# Binding a Thermus response regulator: side chains at a helical surface

A surface that mixes exposed hydrophobic groups with charged ones poses a double problem. A binder has to shield the nonpolar atoms from water while leaving each nearby charge either solvated or paired. Our target, a Thermus response regulator with CheY-like receiver, AAA-type ATPase and DNA-binding domains, offers such a surface, and the sequence used here may cover just one domain. Every structure and binding outcome below comes from computation, with no measurement behind it.

Target sequence: MAALSDALLFMSRNEALRAYLELVLTEKGIPVVYFDSAREGLFWLVDHTPRAILLDTDLDVDPFAVASRIRHVRRLKDIPLGVIIEPQEKLRTTAEVVRVRPLEKPLTREKLFGFLQAG

Starting minibinder, 66 residues: MTLEEAAKKYGKFLVKLKKYPEPLYAQTDPDFPDDFIFLDKDGDIEAILPYSMDPGTHKLGLKILN

Computed backbone of the complex, before any changes:
């Protein structure tokens, strides 16, 4: 069985957003595992099971394609999985098909903690 | 032998991954042709290996058992 992790896995090319997430989640004692590429994040998932996965649209691969891959993996399929979107993006139909939580910017503490608790 | 060579020769084959206590079945992913999938004995997908990570298989402790 792959190693269990208490970490949030975050995939994004946005370093500032990474820094914000680390700051907020440190208050709750939740580690952030960060990759700026989907390839590295998916590779990490081969032998780790995070508590939650958060994808940005600023990523080298379409985050919904990444989410689709994750949802096919038995041990990962029920992990909370979110995609950070711009407020004007109306791609909620794709999110429903892949069972992904869309998180509109700005990514407030309330949105972030609500995502982590929803499961 | 590489994962690609094993898949070409055997199609579906056994591997051992360091962090997994039991061997897994490996094959190419029919839905994502650049990926490999690792399956448990019941046919459920336990992991997906991005194709571009072939050089990283050493880090997984991967051993082909065929």
């Amino acid at each position: 069985m792959a190693a269990l992790s208490d970490a949030l896995l975050f995939m994004s090319r946005n370093e500032a957003l990474r820094a914000y997430l680390e700051l907020v989640l440190t208050e709750k004692g939740i580690p952030v595992v960060y990759f700026d590429s989907a390839r590295e994040g998916l590779f990490w998932l081969v032998d780790h099971t995070p508590r939650a996965i958060l994808l940005d649209t600023d990523l080298d691969v379409d985050p919904f394609a990444v989410a689709s891959r994750i949802r096919h993996v038995r041990r990962l399929k029920d992990i909370p999985l979110g995609v950070i979107i711009e407020p004007q993006e109306k791609l909620r139909t794709t999110a429903e098909v892949v069972r992904v939580r869309p998180l509109e910017k700005p990514l407030t503490r309330e949105k972030l903690f609500g995502f982590l608790q929803a499961g | 032998m590489t994962l690609e060579e094993a898949a070409k020769k055997y199609g579906k084959f056994l591997v051992k991954l360091k962090k997994y206590p039991e061997p897994l079945y490996a094959q190419t992913d029919p839905d994502f042709p650049d990926d490999f999938i690792f399956l448990d004995k019941d046919g459920d997908i336990e992991a997906i290996l991005p194709y571009s990570m072939d050089p990283g298989t050493h880090k997984l402790g991967l051993k082909i058992l065929n």

The site is mostly helical. Target Leu42, Phe43 and Val46 form a nonpolar patch flanked by Arg39, Glu40 and Asp47, while another stretch presents Val73 among Arg69, Arg74 and Arg75. The binder meets this surface with its fourth strand and surrounding loops. Each trial makes one or two swaps in the reference, meaning the best design so far.

## Trial 1: Asparagine in place of Phe32, tyrosine in place of Met53

Both positions lie in binder loops. Phe32 rests against target Arg69, and Met53 against target Arg39 and Phe43.

The variant ranks about level with the start, which remains the reference. Asn32 only grazes Arg69, while Tyr53 keeps the methionine's contacts and adds a hydrogen bond to target Glu40. The swaps may each be neutral, or they may offset one another.

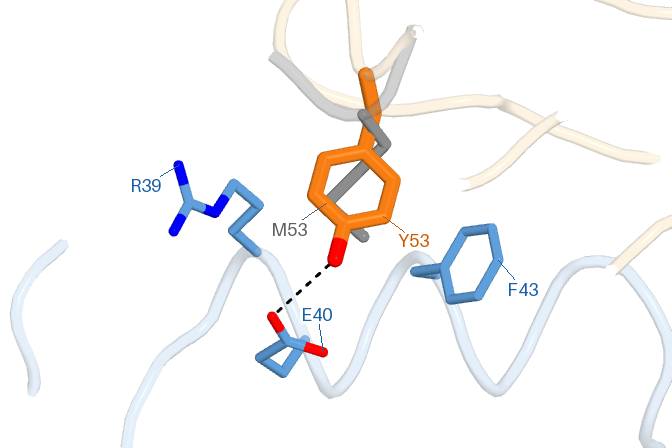
Tyrosine in place of Met53 beside target Arg39, Glu40 and Phe43, with the old side chain gray, the new one orange and target residues blue. Each close-up shows one of several predicted models, with close polar atoms joined by dashes; the text counts only contacts that most of the models share.

## Trial 2: Valine in place of Phe38

Phe38, on the binder's third strand, makes only glancing contact with target Val46.

The swap ranks far worse and is dropped. The complex cannot be modelled reliably, so there are no new contacts to read. One possibility is that the ring supports the binder's own fold, filling space that valine cannot.

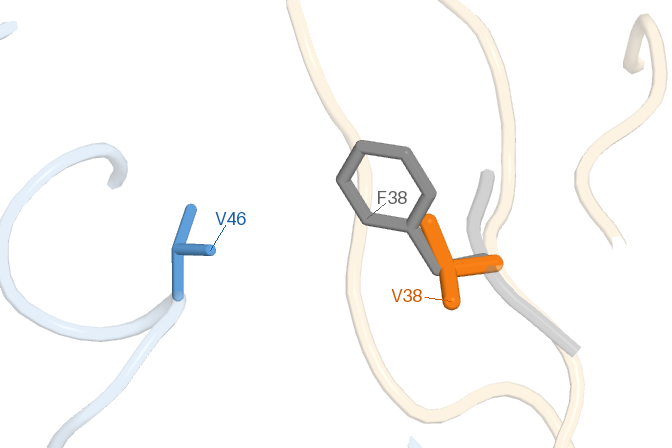
Valine in place of Phe38 near target Val46, with the variant overlaid on the reference pose.

## Trial 3: Asparagine in place of Phe32, methionine in place of Leu49

Binder Phe32 lies against target Arg69, and Leu49, on the fourth strand, touches target Phe43.

Computed binding goes up, and both swaps enter the reference. Asn32 has no persistent target contact in this model, while Met49 reaches both Phe43 and Val46. Its longer, flexible side chain plausibly follows the nonpolar patch better than branched leucine does. Methionine is not tested alone, however, so the gain belongs to the pair.

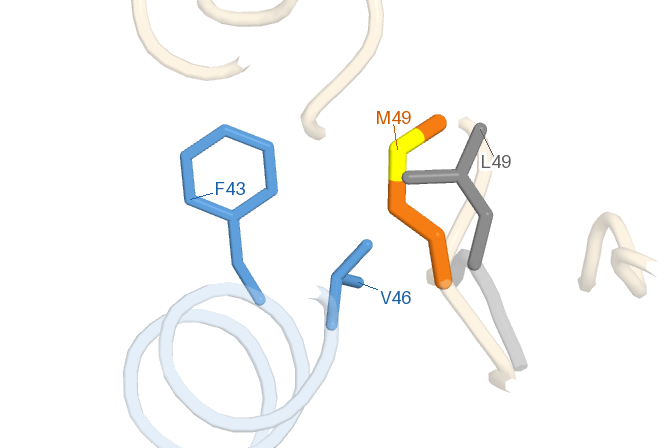
Methionine in place of Leu49, with target Phe43 and Val46.

## Trial 4: Lysine in place of Tyr51

Tyr51 sits in the binder loop just after the fourth strand and has no lasting contact with the target.

This variant is predicted to bind much more tightly and becomes the reference. Lys51 has no lasting contact either, so the contacts do not explain the gain. An effect on loop conformation or overall charge is possible.

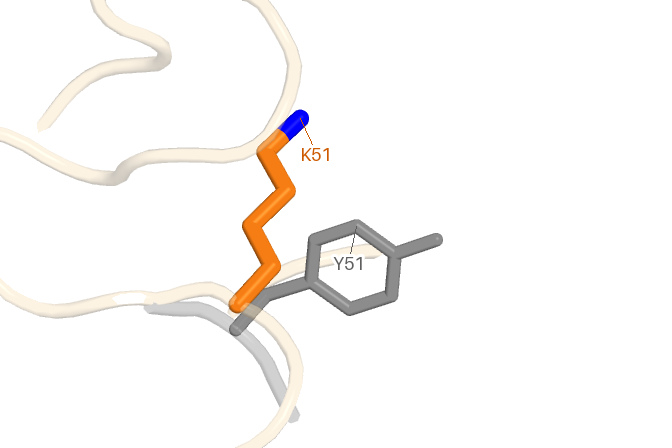
Lysine in place of Tyr51, with no target residue near enough to draw.

## Trial 5: Tryptophan in place of Lys19

Binder loop residue Lys19 leans on target Asp47, and its backbone forms a hydrogen bond with that of target Met1.

The variant scores far below the reference, so lysine stays. Trp19 keeps the backbone bond, touches target Met1, Ala2, Asp47 and Arg75, and hydrogen-bonds to the backbone of Val46. Meanwhile binder Tyr20 loses its contact with Ala2 and its hydrogen bonds to Val46 and Arg75. The indole appears to displace its neighbour, a reminder to weigh new contacts against those lost nearby.

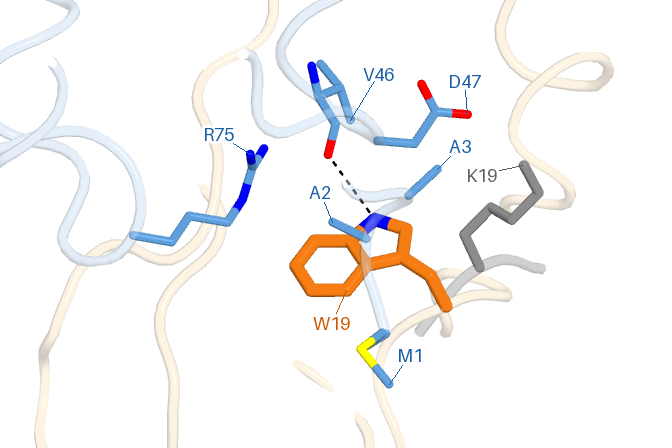
Tryptophan in place of Lys19 among target Met1, Ala2, Ala3, Val46, Asp47 and Arg75.

## Trial 6: Methionine in place of Ile45

Ile45, just before the binder's fourth strand, touches target Val73 and shares a backbone hydrogen bond with target Arg74.

The ranking is essentially unchanged, and the reference stands. Met45 preserves both interactions. Elsewhere, binder Asp29 gains a salt bridge to target Arg69, and Asn32 and Asp35 settle against the same arginine, without evident benefit.

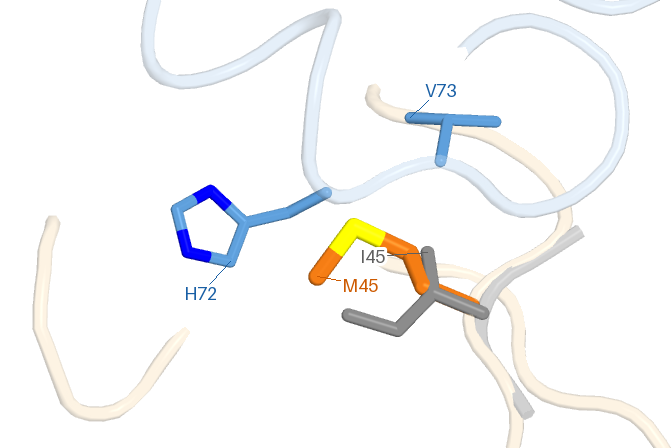
Methionine in place of Ile45 beside target His72 and Val73.

## Trial 7: Valine in place of Ile45

This swap shortens the same isoleucine, next to target Val73, by one carbon.

Computed binding holds steady, and isoleucine is retained. Val45 also keeps the Val73 contact and the bond to Arg74. Since isoleucine, methionine and valine fare alike, the position probably depends more on its backbone and a modest nonpolar contact than on exact shape.

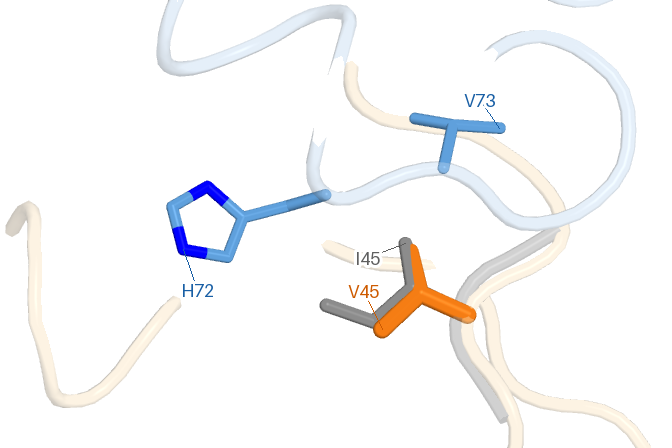
Valine in place of Ile45 beside target His72 and Val73.

## Trial 8: Tyrosine in place of Pro21, tryptophan in place of Lys59

In separate binder loops, Pro21 brushes target Met1 and Lys59 lies against target Phe43.

The pair comes out far behind in the prediction and is discarded. No dependable binding geometry emerges. Removing proline may loosen the loop that carries Tyr20, or tryptophan may crowd Phe43, but the two effects cannot be separated.

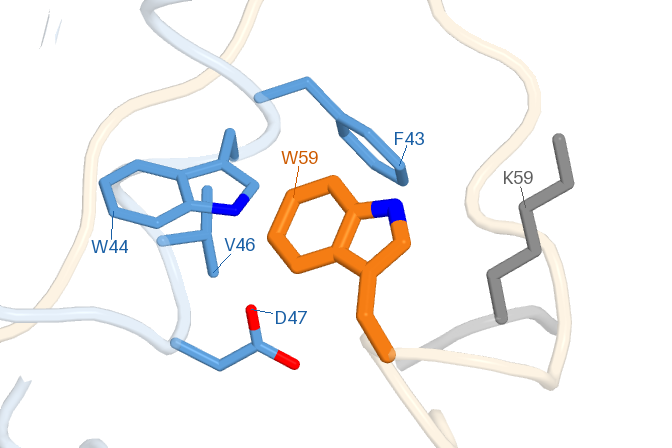
Tryptophan in place of Lys59, overlaid on the reference pose near target Phe43, Trp44, Val46 and Asp47.

## Trial 9: Tryptophan in place of Asp44

Binder loop residue Asp44 sits against target Arg74 and forms a salt bridge with it.

Computed binding goes down sharply, and aspartate stays. Trp44 still touches the arginine, but the salt bridge is gone. Although aromatic rings can stack favorably with arginine, such contact seems a poor substitute for a negative charge here.

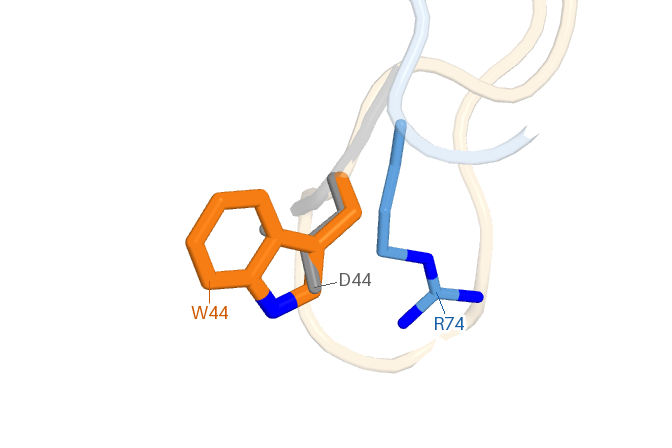
Tryptophan in place of Asp44, with target Arg74.

## Trial 10: Tyrosine in place of both Pro21 and Asp35

Binder Pro21 makes slight contact with target Met1. Asp35, on the third strand, forms a salt bridge with target Arg69.

The variant ranks far worse and is set aside, its placement on the target uncertain. Tyrosine cannot supply the charge of Asp35, which may matter. The proline swap is shared with trial 8, though, and could contribute to both losses.

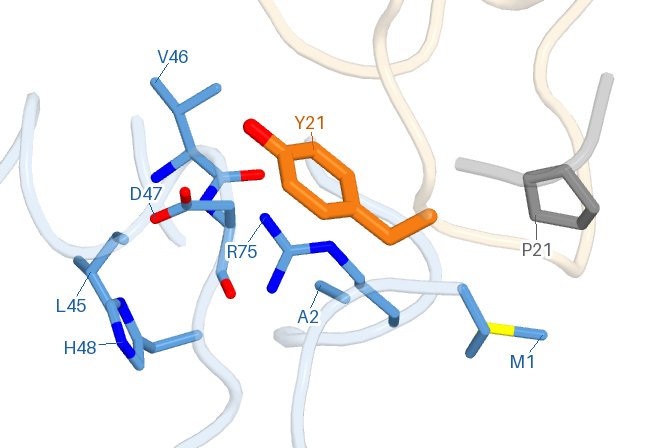
Tyrosine in place of Pro21, overlaid on the reference pose near target Met1, Ala2, Val46, Asp47, His48 and Arg75.

## Trial 11: Tryptophan in place of Leu17

Leu17, in a binder loop, only just reaches target Val46.

The variant is predicted to bind much more weakly, so leucine remains. Trp17 makes fuller contact with Val46, binder Lys19 gains a salt bridge to target Asp47, and binder Pro55 meets target Phe43. However, binder Ala47 loses Val46, and Tyr20 loses its Ala2 contact and Arg75 hydrogen bond. As in trial 5, a bulky ring seems to make room for itself at the expense of existing interactions.

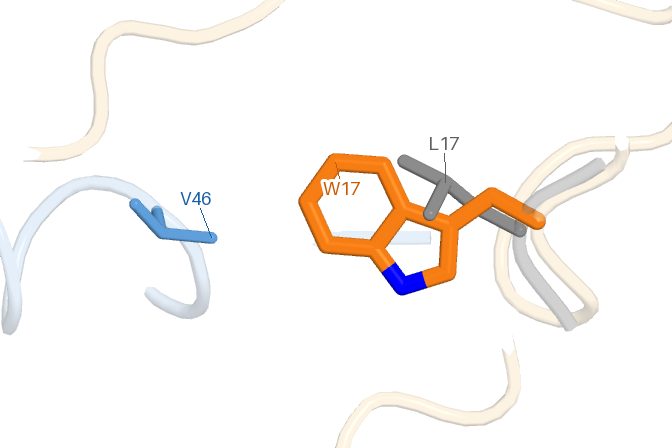
Tryptophan in place of Leu17 near target Val46, with the earlier binder overlaid on the new pose.

## Trial 12: Glutamine in place of Asn32, tryptophan in place of Ser52

These binder loop residues are peripheral in the current reference, where Asn32 skims target Arg69 and Ser52 skims target Arg39.

Together the swaps score far below the reference, and neither is kept. The prediction yields no trustworthy complex. Replacing serine with tryptophan is the more drastic change and might distort the loop, but glutamine cannot be cleared of a role.

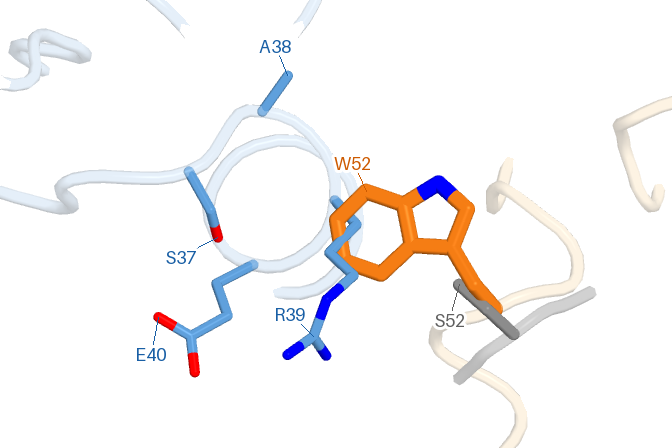
Tryptophan in place of Ser52, overlaid on the reference pose beside target Ser37, Ala38, Arg39 and Glu40.

## Trial 13: Phenylalanine in place of Met53, tyrosine in place of Thr57

In the loop after the binder's fourth strand, Met53 contacts target Arg39 and Phe43, while Thr57 lightly touches Phe43.

The double swap ranks far worse, leaving the reference as it is. Phe53 keeps the old contacts and adds target Glu40, and Tyr57 remains marginal. The contacts offer no clear explanation. Tyrosine at position 53 is tolerated in trial 1, alongside a different swap, so an aromatic ring there is not necessarily the cause.

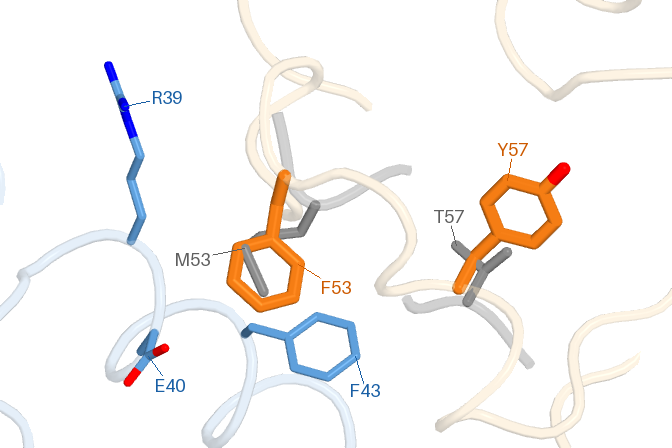
Phenylalanine in place of Met53 and tyrosine in place of Thr57, with target Arg39, Glu40 and Phe43.

## Trial 14: Glutamate in place of Asp35, tyrosine in place of Gly56

Binder Asp35 pairs its charge with target Arg69, and loop residue Gly56 scarcely meets target Phe43.

This variant comes out ahead in the prediction and becomes the reference. Glu35 keeps the salt bridge and also lies along Arg69, while Tyr56 rests against Phe43. Binder Asp29 gains a salt bridge to Arg69, and Lys19 loses its backbone bond to target Met1. The longer acid and the added aromatic contact could each help, but their shares are unknown.

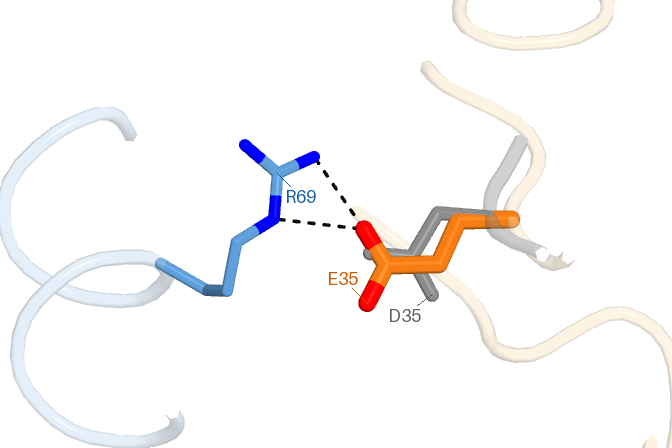
Glutamate in place of Asp35, with target Arg69.

## Trial 15: Tyrosine in place of Asp44, methionine in place of Ala47

Binder Asp44 forms its salt bridge with target Arg74, and Ala47, on the fourth strand, sits against target Val46.

Computed binding drops steeply, and neither swap is carried forward. Both new residues touch the same partners, but the salt bridge disappears. Binder Lys19 trades a hydrogen bond to target His48 for the backbone bond to Met1, Tyr20 loses target Asp47, and Lys59 loses target Phe43. The missing charge is a likely factor given trial 9, and extra bulk at position 47 may add to it.

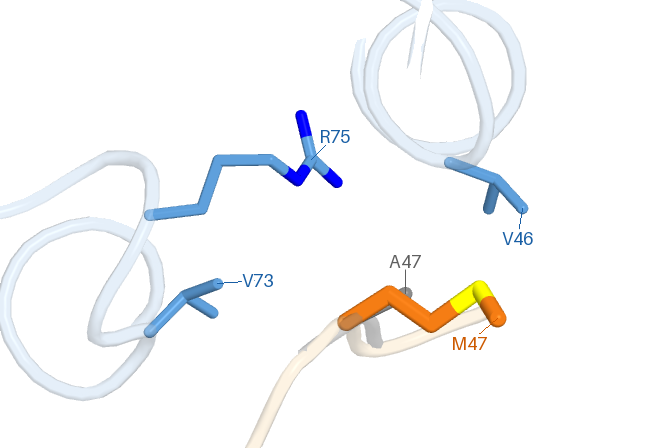
Methionine in place of Ala47 among target Val46, Val73 and Arg75.

## Trial 16: Valine in place of Tyr20

Binder loop residue Tyr20 touches target Ala2 and Asp47, and hydrogen-bonds to Arg75 and the backbone of Val46.

Valine ranks far worse and is not adopted. No reliable bound arrangement is found. The swap removes both the ring and its hydroxyl, so this trial alone cannot say which matters.

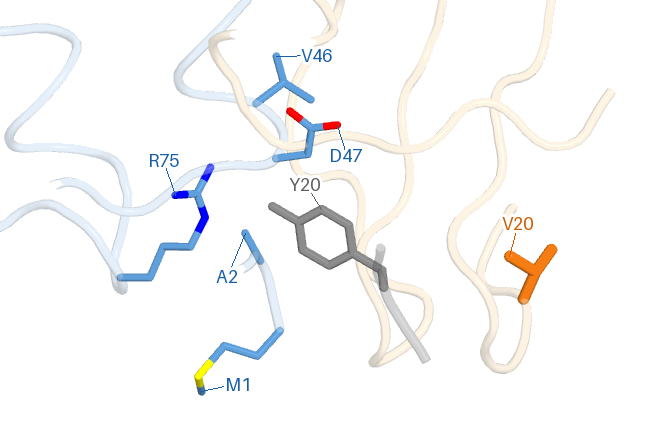
Valine in place of Tyr20, overlaid on the reference pose with target Met1, Ala2, Val46, Asp47 and Arg75.

## Trial 17: Serine in place of Pro30

Pro30 occupies a binder loop and makes no consistent target contact.

The variant scores about the same as the reference, which is kept. Ser30 does not engage the target either, and the rigidity of proline seems dispensable at this position.

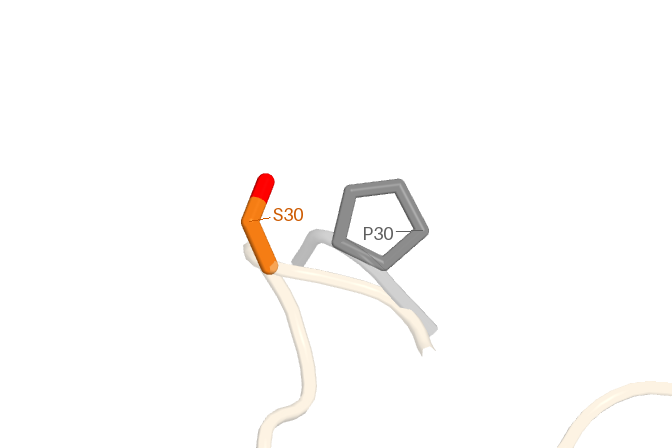
Serine in place of Pro30, with no target residue close enough to show.

## Trial 18: Phenylalanine in place of Tyr20

This swap removes only the hydroxyl from binder Tyr20, the residue that hydrogen-bonds to target Val46 and Arg75.

The prediction puts the two designs roughly level, so tyrosine stays. Phe20 lacks those hydrogen bonds but touches target Ala2, Val46 and Asp47, and binder Lys19 gains contact with target Ala3. Set beside the valine result, this suggests that the ring's size and shape matter more than the hydroxyl's bonds.

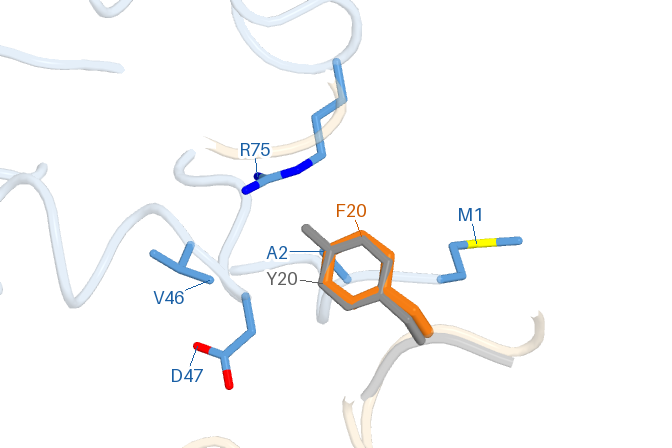
Phenylalanine in place of Tyr20, with target Met1, Ala2, Val46, Asp47 and Arg75.

## The resulting design and what the target asks of a binder

The best design overall is the reference from trial 14, carrying Asn32, Glu35, Met49, Lys51 and Tyr56. It ranks far better than the start, and its interface is predicted with confidence.

Final sequence: MTLEEAAKKYGKFLVKLKKYPEPLYAQTDPDNPDEFIFLDKDGDIEAIMPKSMDPYTHKLGLKILN

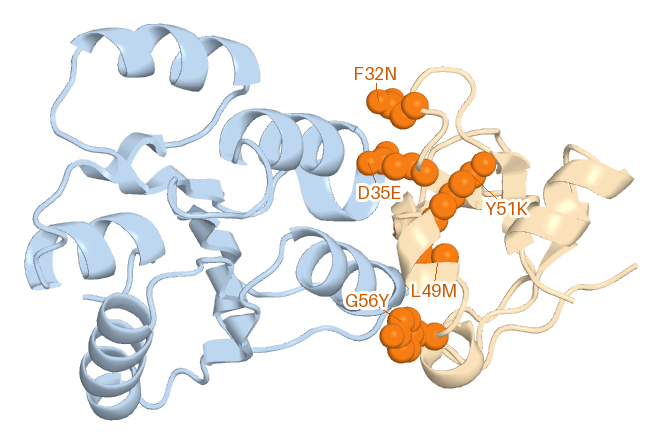
The whole final complex, with the target pale blue, the binder pale orange and side chains that differ from the start as orange spheres.

The predictions favor a nonpolar centre. Binder Ala47, Ile48, Met49 and Pro50 cover target Leu42, Phe43, Val46 and Val73, while Met53, Tyr56, Lys59 and Leu60 gather around Phe43. Flexible methionine at 49 and aromatic tyrosine at 56 each belong to a favorable pair of swaps. Position 20 appears to need an aromatic ring, with the hydroxyl optional, whereas position 45 bonds through its backbone and accepts several nonpolar side chains.

Around that centre, the predictions favor acids facing the target's arginines: binder Asp29 and Glu35 at Arg69, and Asp40, Asp44 and Glu46 at Arg74. The evidence is most direct for Asp44. Lysine is also strongly favored over tyrosine at 51, for reasons the contacts do not reveal.

The computed rankings argue against trading Asp44 for an aromatic residue, shrinking Tyr20 or Phe38 to valine, or placing tryptophan at 17 or 19, where its new contacts come at the cost of those made by Tyr20.